Fitting a helical minibinder to a clostridial eL8/eL30 family protein

How can a small protein cover a patch of hydrophobic side chains and also satisfy the charges around it? This site sets methionine, isoleucine, alanine and leucine on a largely helical surface, among lysines, arginines and an aspartate. It belongs to a ribosomal protein eL8/eL30/eS12/Gadd45 domain-containing protein from Clostridia.

Target sequence: MENDKALSMLGICRRAGKLSCGHDAAQTAIKHGHAMLCLLSSDASERLCEEFERACSSEGRSVPLIKTGYTMQEIGHATSLRSAVLTVDDRGLASRIQTILNIAYGEDNV

Starting minibinder, 83 residues: LRRALRQFQREMREMAVIAPLLVREYAEKYERMIAEAERNGTASTGQTAAELRVEAPRRVAELKAYLRQQFRSQVADFIRQQQ

Folding the sequences together gives this model.
Amino acid sequence: MENDKALSMLGICRRAGKLSCGHDAAQTAIKHGHAMLCLLSSDASERLCEEFERACSSEGRSVPLIKTGYTMQEIGHATSLRSAVLTVDDRGLASRIQTILNIAYGEDNV
Amino acid sequence: LRRALRQFQREMREMAVIAPLLVREYAEKYERMIAEAERNGTASTGQTAAELRVEAPRRVAELKAYLRQQFRSQVADFIRQQQ
Repeated sequence: MENDKALSMLGICRRAGKLSCGHDAAQTAIKHGHAMLCLLSSDASERLCEEFERACSSEGRSVPLIKTGYTMQEIGHATSLRSAVLTVDDRGLASRIQTILNIAYGEDNV
Repeated sequence: LRRALRQFQREMREMAVIAPLLVREYAEKYERMIAEAERNGTASTGQTAAELRVEAPRRVAELKAYLRQQFRSQVADFIRQQQ
């Protein structure tokens, strides 16, 4: 079973007002420098993924982007908002979520 | 076993630092919305200052309760995983 720590952290982000859910909100958060981490659902379309990969690295921005293993439905259950894309808008929470997800997916070497 | 406990303690300590800051920032957001509504009649959300003053303490208390529940749940999960 997947570790639900990251989903719990997203729920905290949502309740604390530190989550931007959906295409327009996430784009705005990225463009205005509020987004500290961008997350894509596992069922996000390829087009959406490509769009946000560009947005996170455009114009001198370097927003971390993770393609998660969570469906829109799983994200919706944890955050009350079904979204294929969302941003975490707090540096401390974003750092925690990155650490959790990097361990779970093994993307970084120790 | 000791490594797992040390990592869990670090995670809980980090969240204990973050949680009060989240609550403070959340409350400060309401204070900014109230100030906007006093200047303009309503905040950008359409709410009056009076409506926001009623809502703010309720929402702050809900956030505090939610964070406390999440802390308890994480502790319970860790204990269960060790058994």

The binder meets the site with two helices. Helix 1 lies against target Met9, Ala16, Gly92 and Leu93 and forms salt bridges with target Lys5, Lys18 and Arg96. Helix 2 covers target Gly11, Ile12, Arg15 and Ala16.

All structures and outcomes here are predictions, and none comes from an experiment. Mutations are always in the binder, and each mutant is compared with the working design, the best sequence up to that point.

1. Q: On helix 1, Gln7 has no steady target contact, while Glu11 forms a salt bridge with target Lys5 and rests against target Arg96. What do Gln7Ile and Glu11Arg do? A: The mutant underperforms badly in silico, and its position on the target is uncertain. Arginine between two positive side chains probably brings repulsion, though the two mutations are not tested apart.

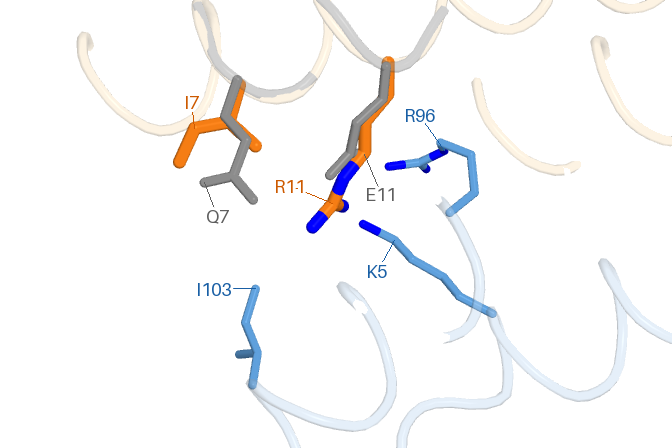
Glu11Arg and Gln7Ile overlaid on the earlier pose, with old side chains gray, new ones orange, and target Lys5, Arg96 and Ile103 blue. Throughout, dashed lines are the polar contacts of just the one model drawn; some don't hold up in repeat predictions, and the text doesn't count them.

2. Q: Tyr66 on helix 2 covers target Gly11, Ile12 and Arg15. How does Tyr66Trp fare alongside Gln7Asp, at a position without steady contact? A: In silico, the pair underperforms by a wide margin. No reliable complex emerges. The larger indole may not fit against the target helix, or aspartate may weaken binder helix 1.

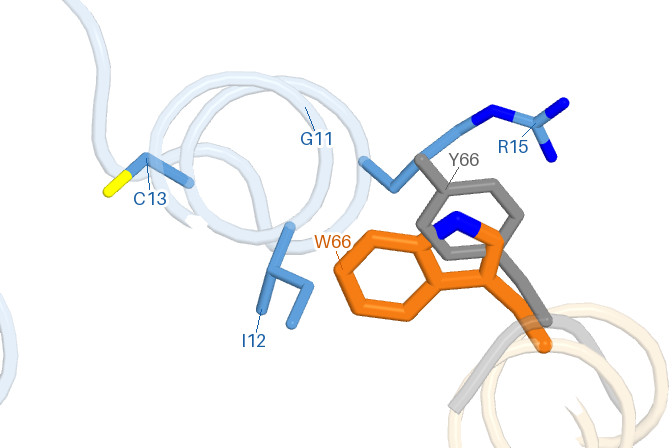
Tyr66Trp overlaid on the earlier pose, by target Gly11, Ile12, Cys13 and Arg15.

3. Q: Leu22 on helix 1 sits among target Ala16, Lys18 and Leu93, and binder Glu11 pairs with target Lys5. What follows from Glu11Pro with Leu22Lys? A: This mutant greatly underperforms in silico and cannot be placed with confidence. Either change could be responsible, since proline disrupts helices and lysine brings charge into a mostly nonpolar spot.

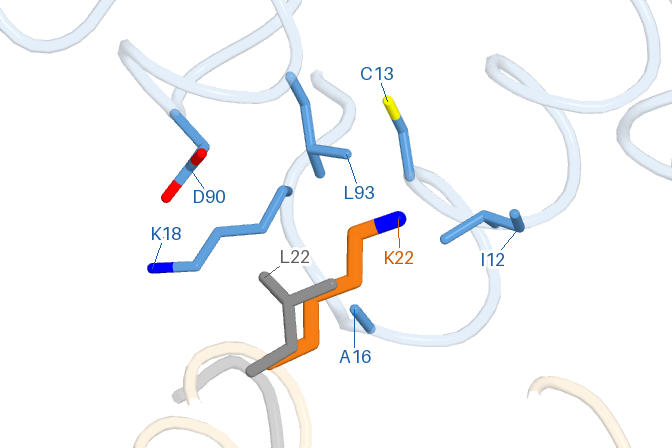
Leu22Lys overlaid on the earlier pose, near target Ala16, Lys18 and Leu93.

4. Q: Gln70 on helix 2 touches target Ile12. What is the effect of Gln70Phe? A: It outperforms the working design in silico and is carried forward. The ring reaches target Ser8 and Met9 as well as Ile12, while binder Glu11 loses its contact with target Arg96. A broad nonpolar face probably covers this hydrophobic stretch better than an amide does.

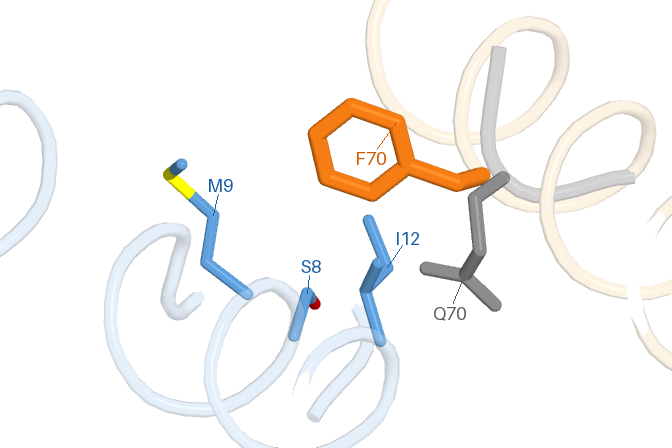
Gln70Phe beside target Ser8, Met9 and Ile12.

5. Q: Tyr26 on helix 1 touches target Ala16, and Leu63 on helix 2 meets target Arg15 and Ala16. What happens with Tyr26Ile and Leu63Lys? A: Together they underperform severely in silico, leaving no dependable pose. A lysine next to target Arg15 is a plausible cause, but the helix may also suffer from the β-branched isoleucine.

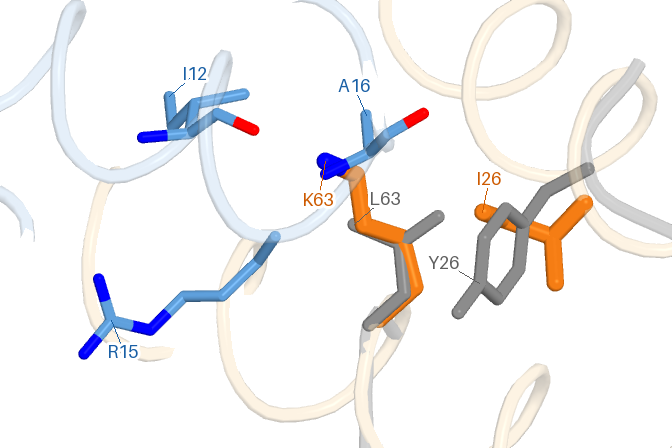
Leu63Lys and Tyr26Ile overlaid on the earlier pose, with target Ile12, Arg15 and Ala16.

6. Q: Phe70 spans target Ser8, Met9 and Ile12. How does Phe70Leu compare? A: Leucine underperforms heavily in silico, and the binder's placement becomes uncertain. Hydrophobicity alone seems insufficient, and the ring's shape and reach may matter. That does not explain why the earlier glutamine supports a pose when leucine does not.

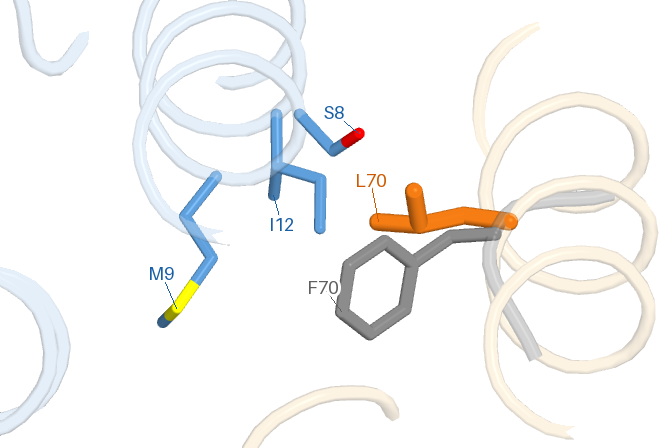
Phe70Leu overlaid on the earlier pose, against target Ser8, Met9 and Ile12.

7. Q: Tyr26 lies against target Ala16, and Ser73 on helix 2 has no steady partner. What comes of Tyr26Leu with Ser73Gln? A: The mutant outperforms by a wide margin in silico, and both mutations join Phe70 in the working design. Leu26 only grazes target Arg15 and Ala16, while binder Gln73 reaches target Met1. The added contact may help, as may the good helix-forming tendency of both residues, but neither mutation can be credited alone.

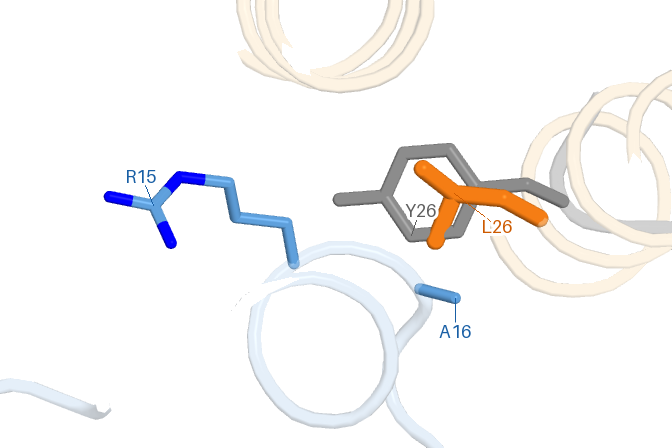
Tyr26Leu near target Arg15 and Ala16.

8. Q: Glu11 contacts target Lys5 and Arg96, while Glu25 on helix 1 pairs with target Lys18, close to the like charge of target Asp90. What do Glu11Asp and Glu25Tyr bring? A: They underperform sharply in silico, with no trustworthy pose. Tyrosine removes the charge from one salt bridge and aspartate may be too short for the other, so both bridges could be lost.

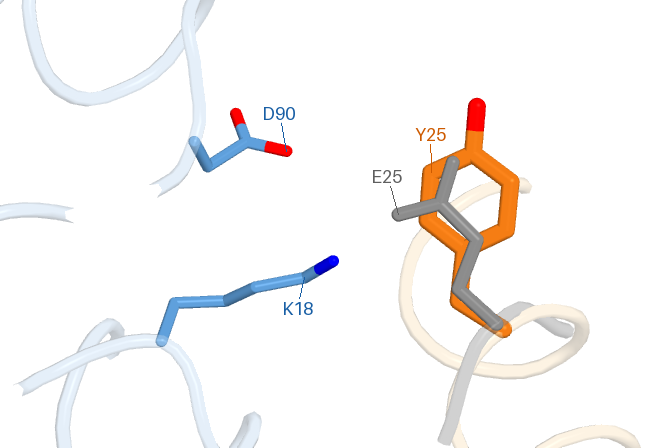
Glu25Tyr overlaid on the earlier pose, beside target Lys18 and Asp90.

9. Q: Val75 on helix 2 makes no steady contact with the target. What does Val75Ile do? A: The mutant is about level in silico and is not kept. Isoleucine also stays clear of the target, which probably explains why the extra carbon matters little.

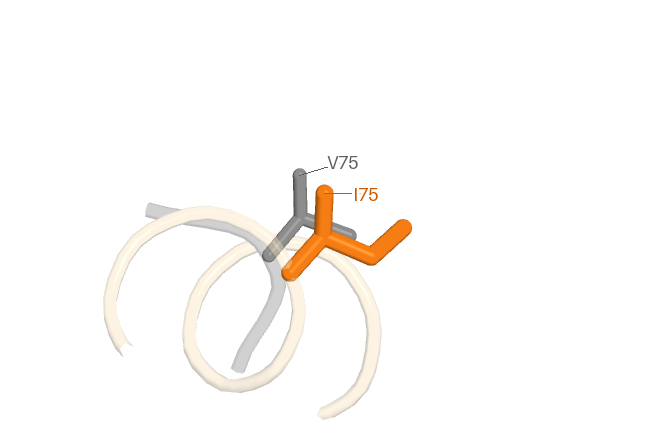
Val75Ile, with no target residue near enough to draw.

10. Q: Leu67 on helix 2 rests on target Ile12. How does Leu67Phe fare? A: It underperforms greatly in silico. Phe67 still meets target Ile12 and binder Gln73 gains target Asn3, but binder Ile18 loses target Leu93. The rigid ring may act as a wedge that disturbs packing along the other helix.

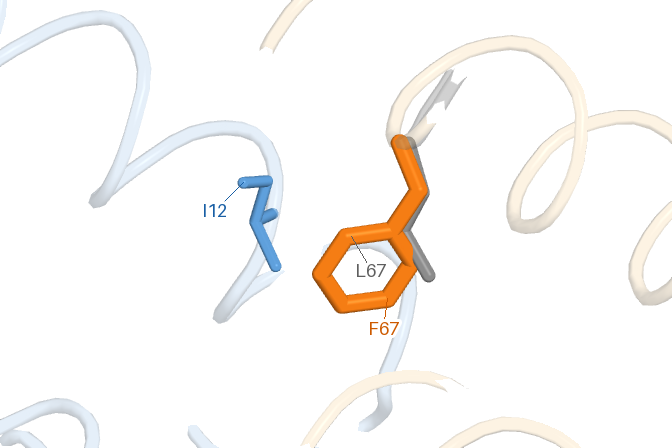
Leu67Phe against target Ile12.

11. Q: Ile18 on helix 1 covers target Gly92 and Leu93, and binder Gln73 touches target Met1. What results from Ile18Val with Gln73His? A: Performance in silico is essentially unchanged, so the working design stays. Val18 has no steady contact, whereas His73 touches target Met1 and Asn3 and forms a hydrogen bond to the latter. Binder Met15 gains target Arg96, and binder Leu22 loses target Lys18. Gains and losses may cancel.

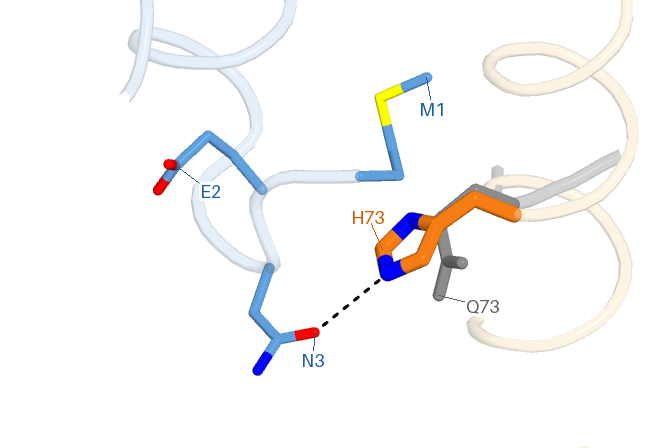
Gln73His with target Met1, Glu2 and Asn3.

12. Q: Ile18 contacts target Gly92 and Leu93, and binder Leu22 contacts target Ala16, Lys18 and Leu93. What about Ile18Phe with Leu22Gly? A: In silico this combination underperforms badly, and its docking is unresolved. Glycine removes a packing side chain and tends to loosen helices, while phenylalanine may crowd the target backbone. Either could account for the result.

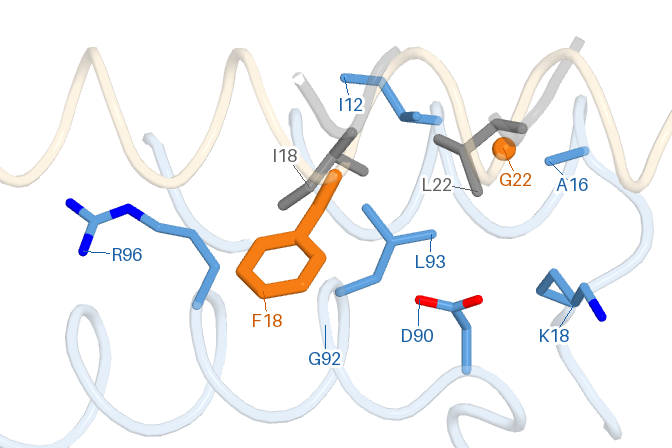
Ile18Phe and Leu22Gly near target Ala16, Lys18, Gly92 and Leu93.

13. Q: Thr42 sits in a binder loop, without a steady target contact. What is the effect of Thr42Val? A: It roughly matches the working design in silico and is not carried forward. Valine makes no steady contact either, so swapping a hydroxyl for a methyl here appears to leave the interface alone.

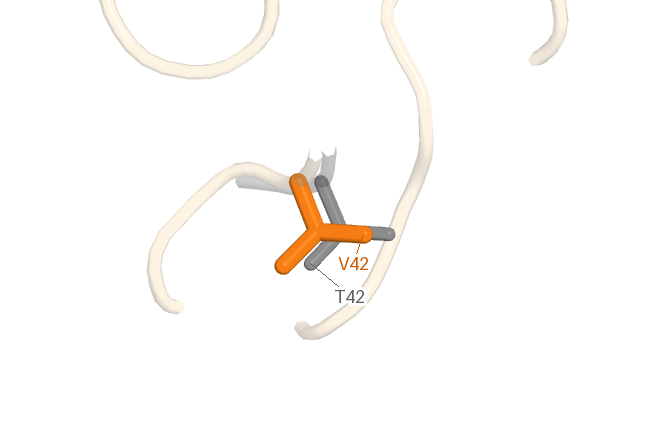
Thr42Val, with no target residue within drawing range.

14. Q: Phe8 on helix 1 has no steady target partner, and binder Glu25 bridges to target Lys18 near target Asp90. How do Phe8His and Glu25Asp compare? A: The result is a near tie in silico, and neither is kept. Asp25 retains both the salt bridge and the nearby like charge, suggesting that charge matters more than length here.

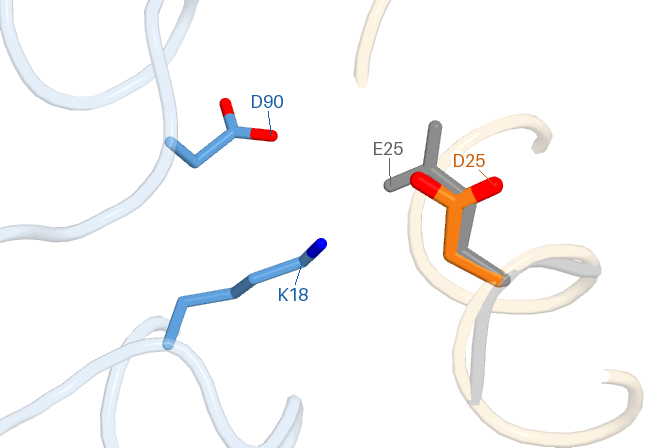
Glu25Asp beside target Lys18 and Asp90.

15. Q: Leu22 meets target Ala16, Lys18 and Leu93, and binder Phe70 meets target Ser8, Met9 and Ile12. What do Leu22Trp and Phe70Glu do? A: The mutant underperforms steeply in silico. The binder shifts, with Trp22 on target Ile12 and Leu93, and binder Glu70 touching only target Ser8, to which it hydrogen-bonds. Binder Ile18 leaves target Gly92 and Leu93. Extra bulk at one position and charge at the other probably disrupt the nonpolar fit.

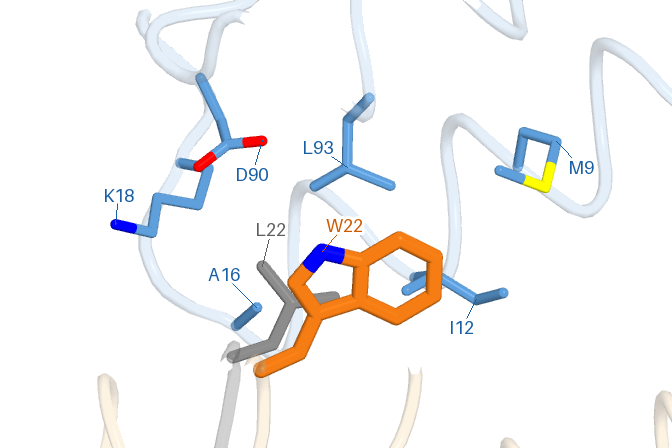
Leu22Trp among target Ile12, Ala16, Lys18 and Leu93.

16. Q: Tyr66 now touches target Met1, Gly11, Ile12 and Arg15, while binder Leu22 lies by target Ala16, Lys18 and Leu93. What follows from Leu22Arg with Tyr66Arg? A: The pair underperforms severely in silico, and no convincing complex forms. Both arginines would put positive charge on hydrophobic surface beside positive target residues, which is probably costly.

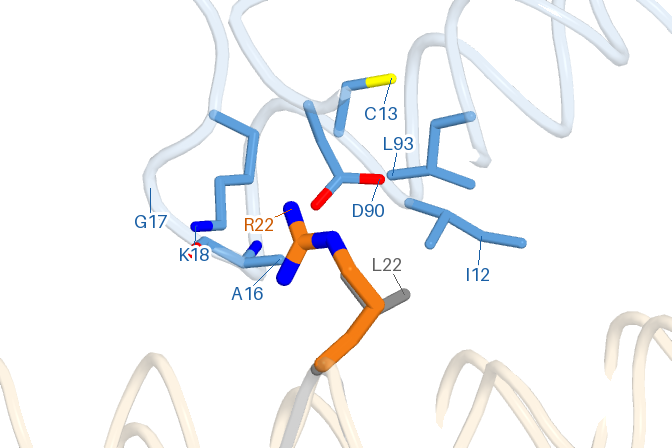
Leu22Arg overlaid on the earlier pose, near target Ala16, Lys18, Asp90 and Leu93.

17. Q: Leu63 lies against target Arg15 and Ala16, a helical turn from binder Tyr66 on target Met1, Gly11, Ile12 and Arg15. How do Leu63Val and Tyr66Phe fare? A: Although chemically modest, they underperform by a large margin in silico. The pose is too uncertain for contacts to explain why. Valine's shorter reach, its weaker helix preference or the missing tyrosine hydroxyl could each contribute.

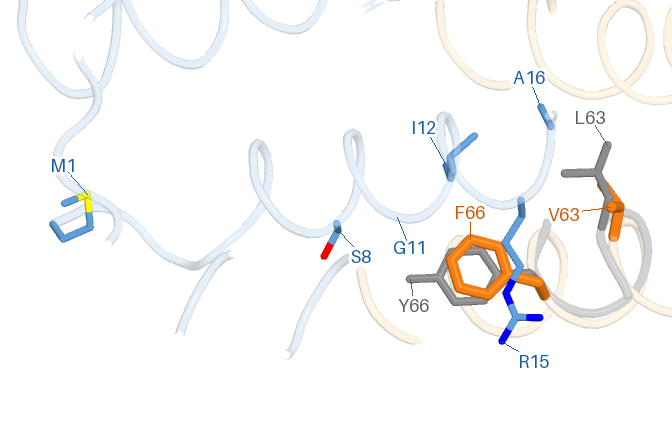
Tyr66Phe and Leu63Val with target Met1, Gly11, Ile12, Arg15 and Ala16.

18. Q: Leu26 lightly brushes target Arg15 and Ala16. What happens with Leu26Gly? A: Glycine underperforms heavily in silico. It has no steady target contact, and binder Leu22 loses touch with target Lys18. So large an effect at so light a contact suggests that leucine also steadies helix 1 or supports its neighbors.

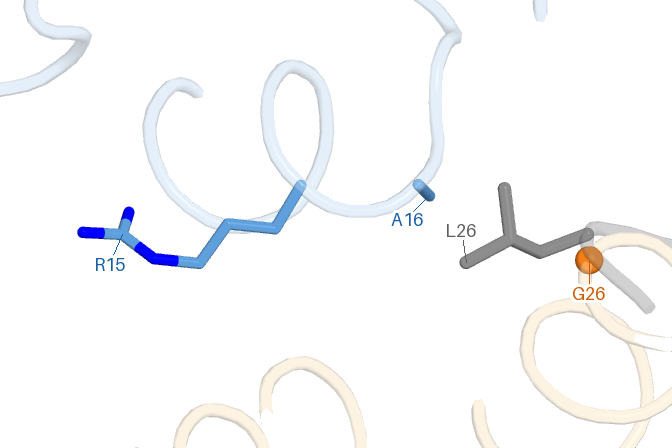
Leu26Gly near target Arg15 and Ala16.

19. Q: Leu67 contacts target Ile12. What does Leu67Met do? A: In silico it performs about on par, and leucine stays. Methionine keeps the contact with target Ile12, probably because its flexible chain adapts to a space that suits phenylalanine poorly.

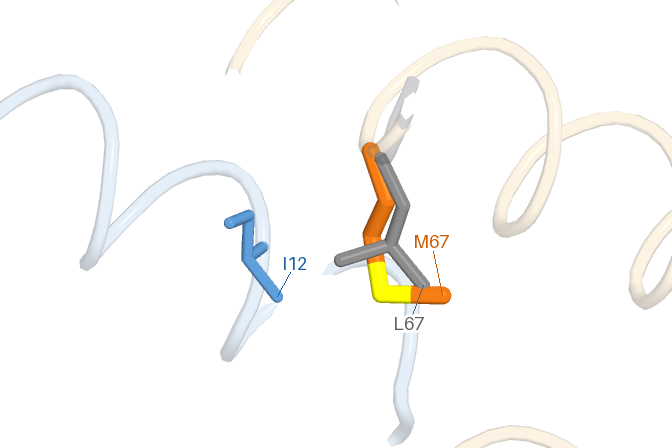
Leu67Met against target Ile12.

The best design overall is mutant 7, which carries Tyr26Leu, Gln70Phe and Ser73Gln. It far outperforms the starting design in silico, and its interface is predicted with confidence.

Final sequence: LRRALRQFQREMREMAVIAPLLVRELAEKYERMIAEAERNGTASTGQTAAELRVEAPRRVAELKAYLRQFFRQQVADFIRQQQ

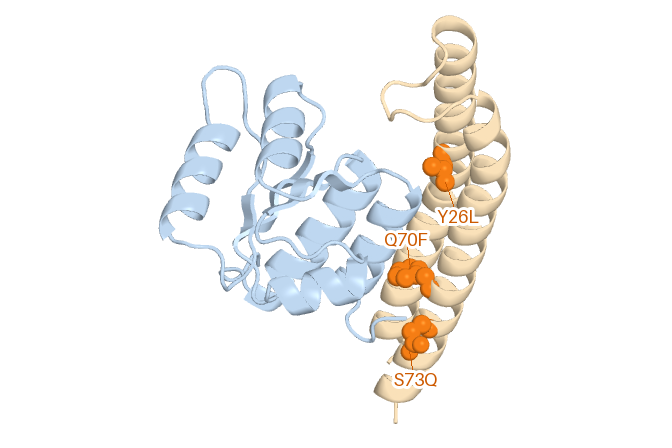
The final complex, with the target pale blue, the binder pale orange, and the side chains changed by Tyr26Leu, Gln70Phe and Ser73Gln as orange spheres.

The predictions favor a closely fitted hydrophobic center. On binder helix 2, the clearest preferences are phenylalanine at position 70, across target Ser8, Met9 and Ile12, and leucine or methionine at position 67. Binder Leu22, Leu63 and Tyr66 are best retained, although the evidence for each comes from double mutants. Binder Met15 and Ile18 extend the packing over target Met9, Gly92 and Leu93.

At the edges, the predictions favor binder Leu26 together with Gln73, and acidic side chains facing the target's positive ones. Binder Glu11 pairs with target Lys5, and either glutamate or aspartate at position 25 pairs with target Lys18. Binder Glu14 bridges to target Arg96, though no mutant tests it.

The single mutations argue against glycine at position 26, phenylalanine at 67 and leucine at 70. Less directly, the double mutants warn against charge or tryptophan in the hydrophobic center, positive side chains beside the target's lysines and arginines, and proline or glycine in helix 1. Conservative changes away from the interface, at positions 42 and 75, offer no predicted advantage.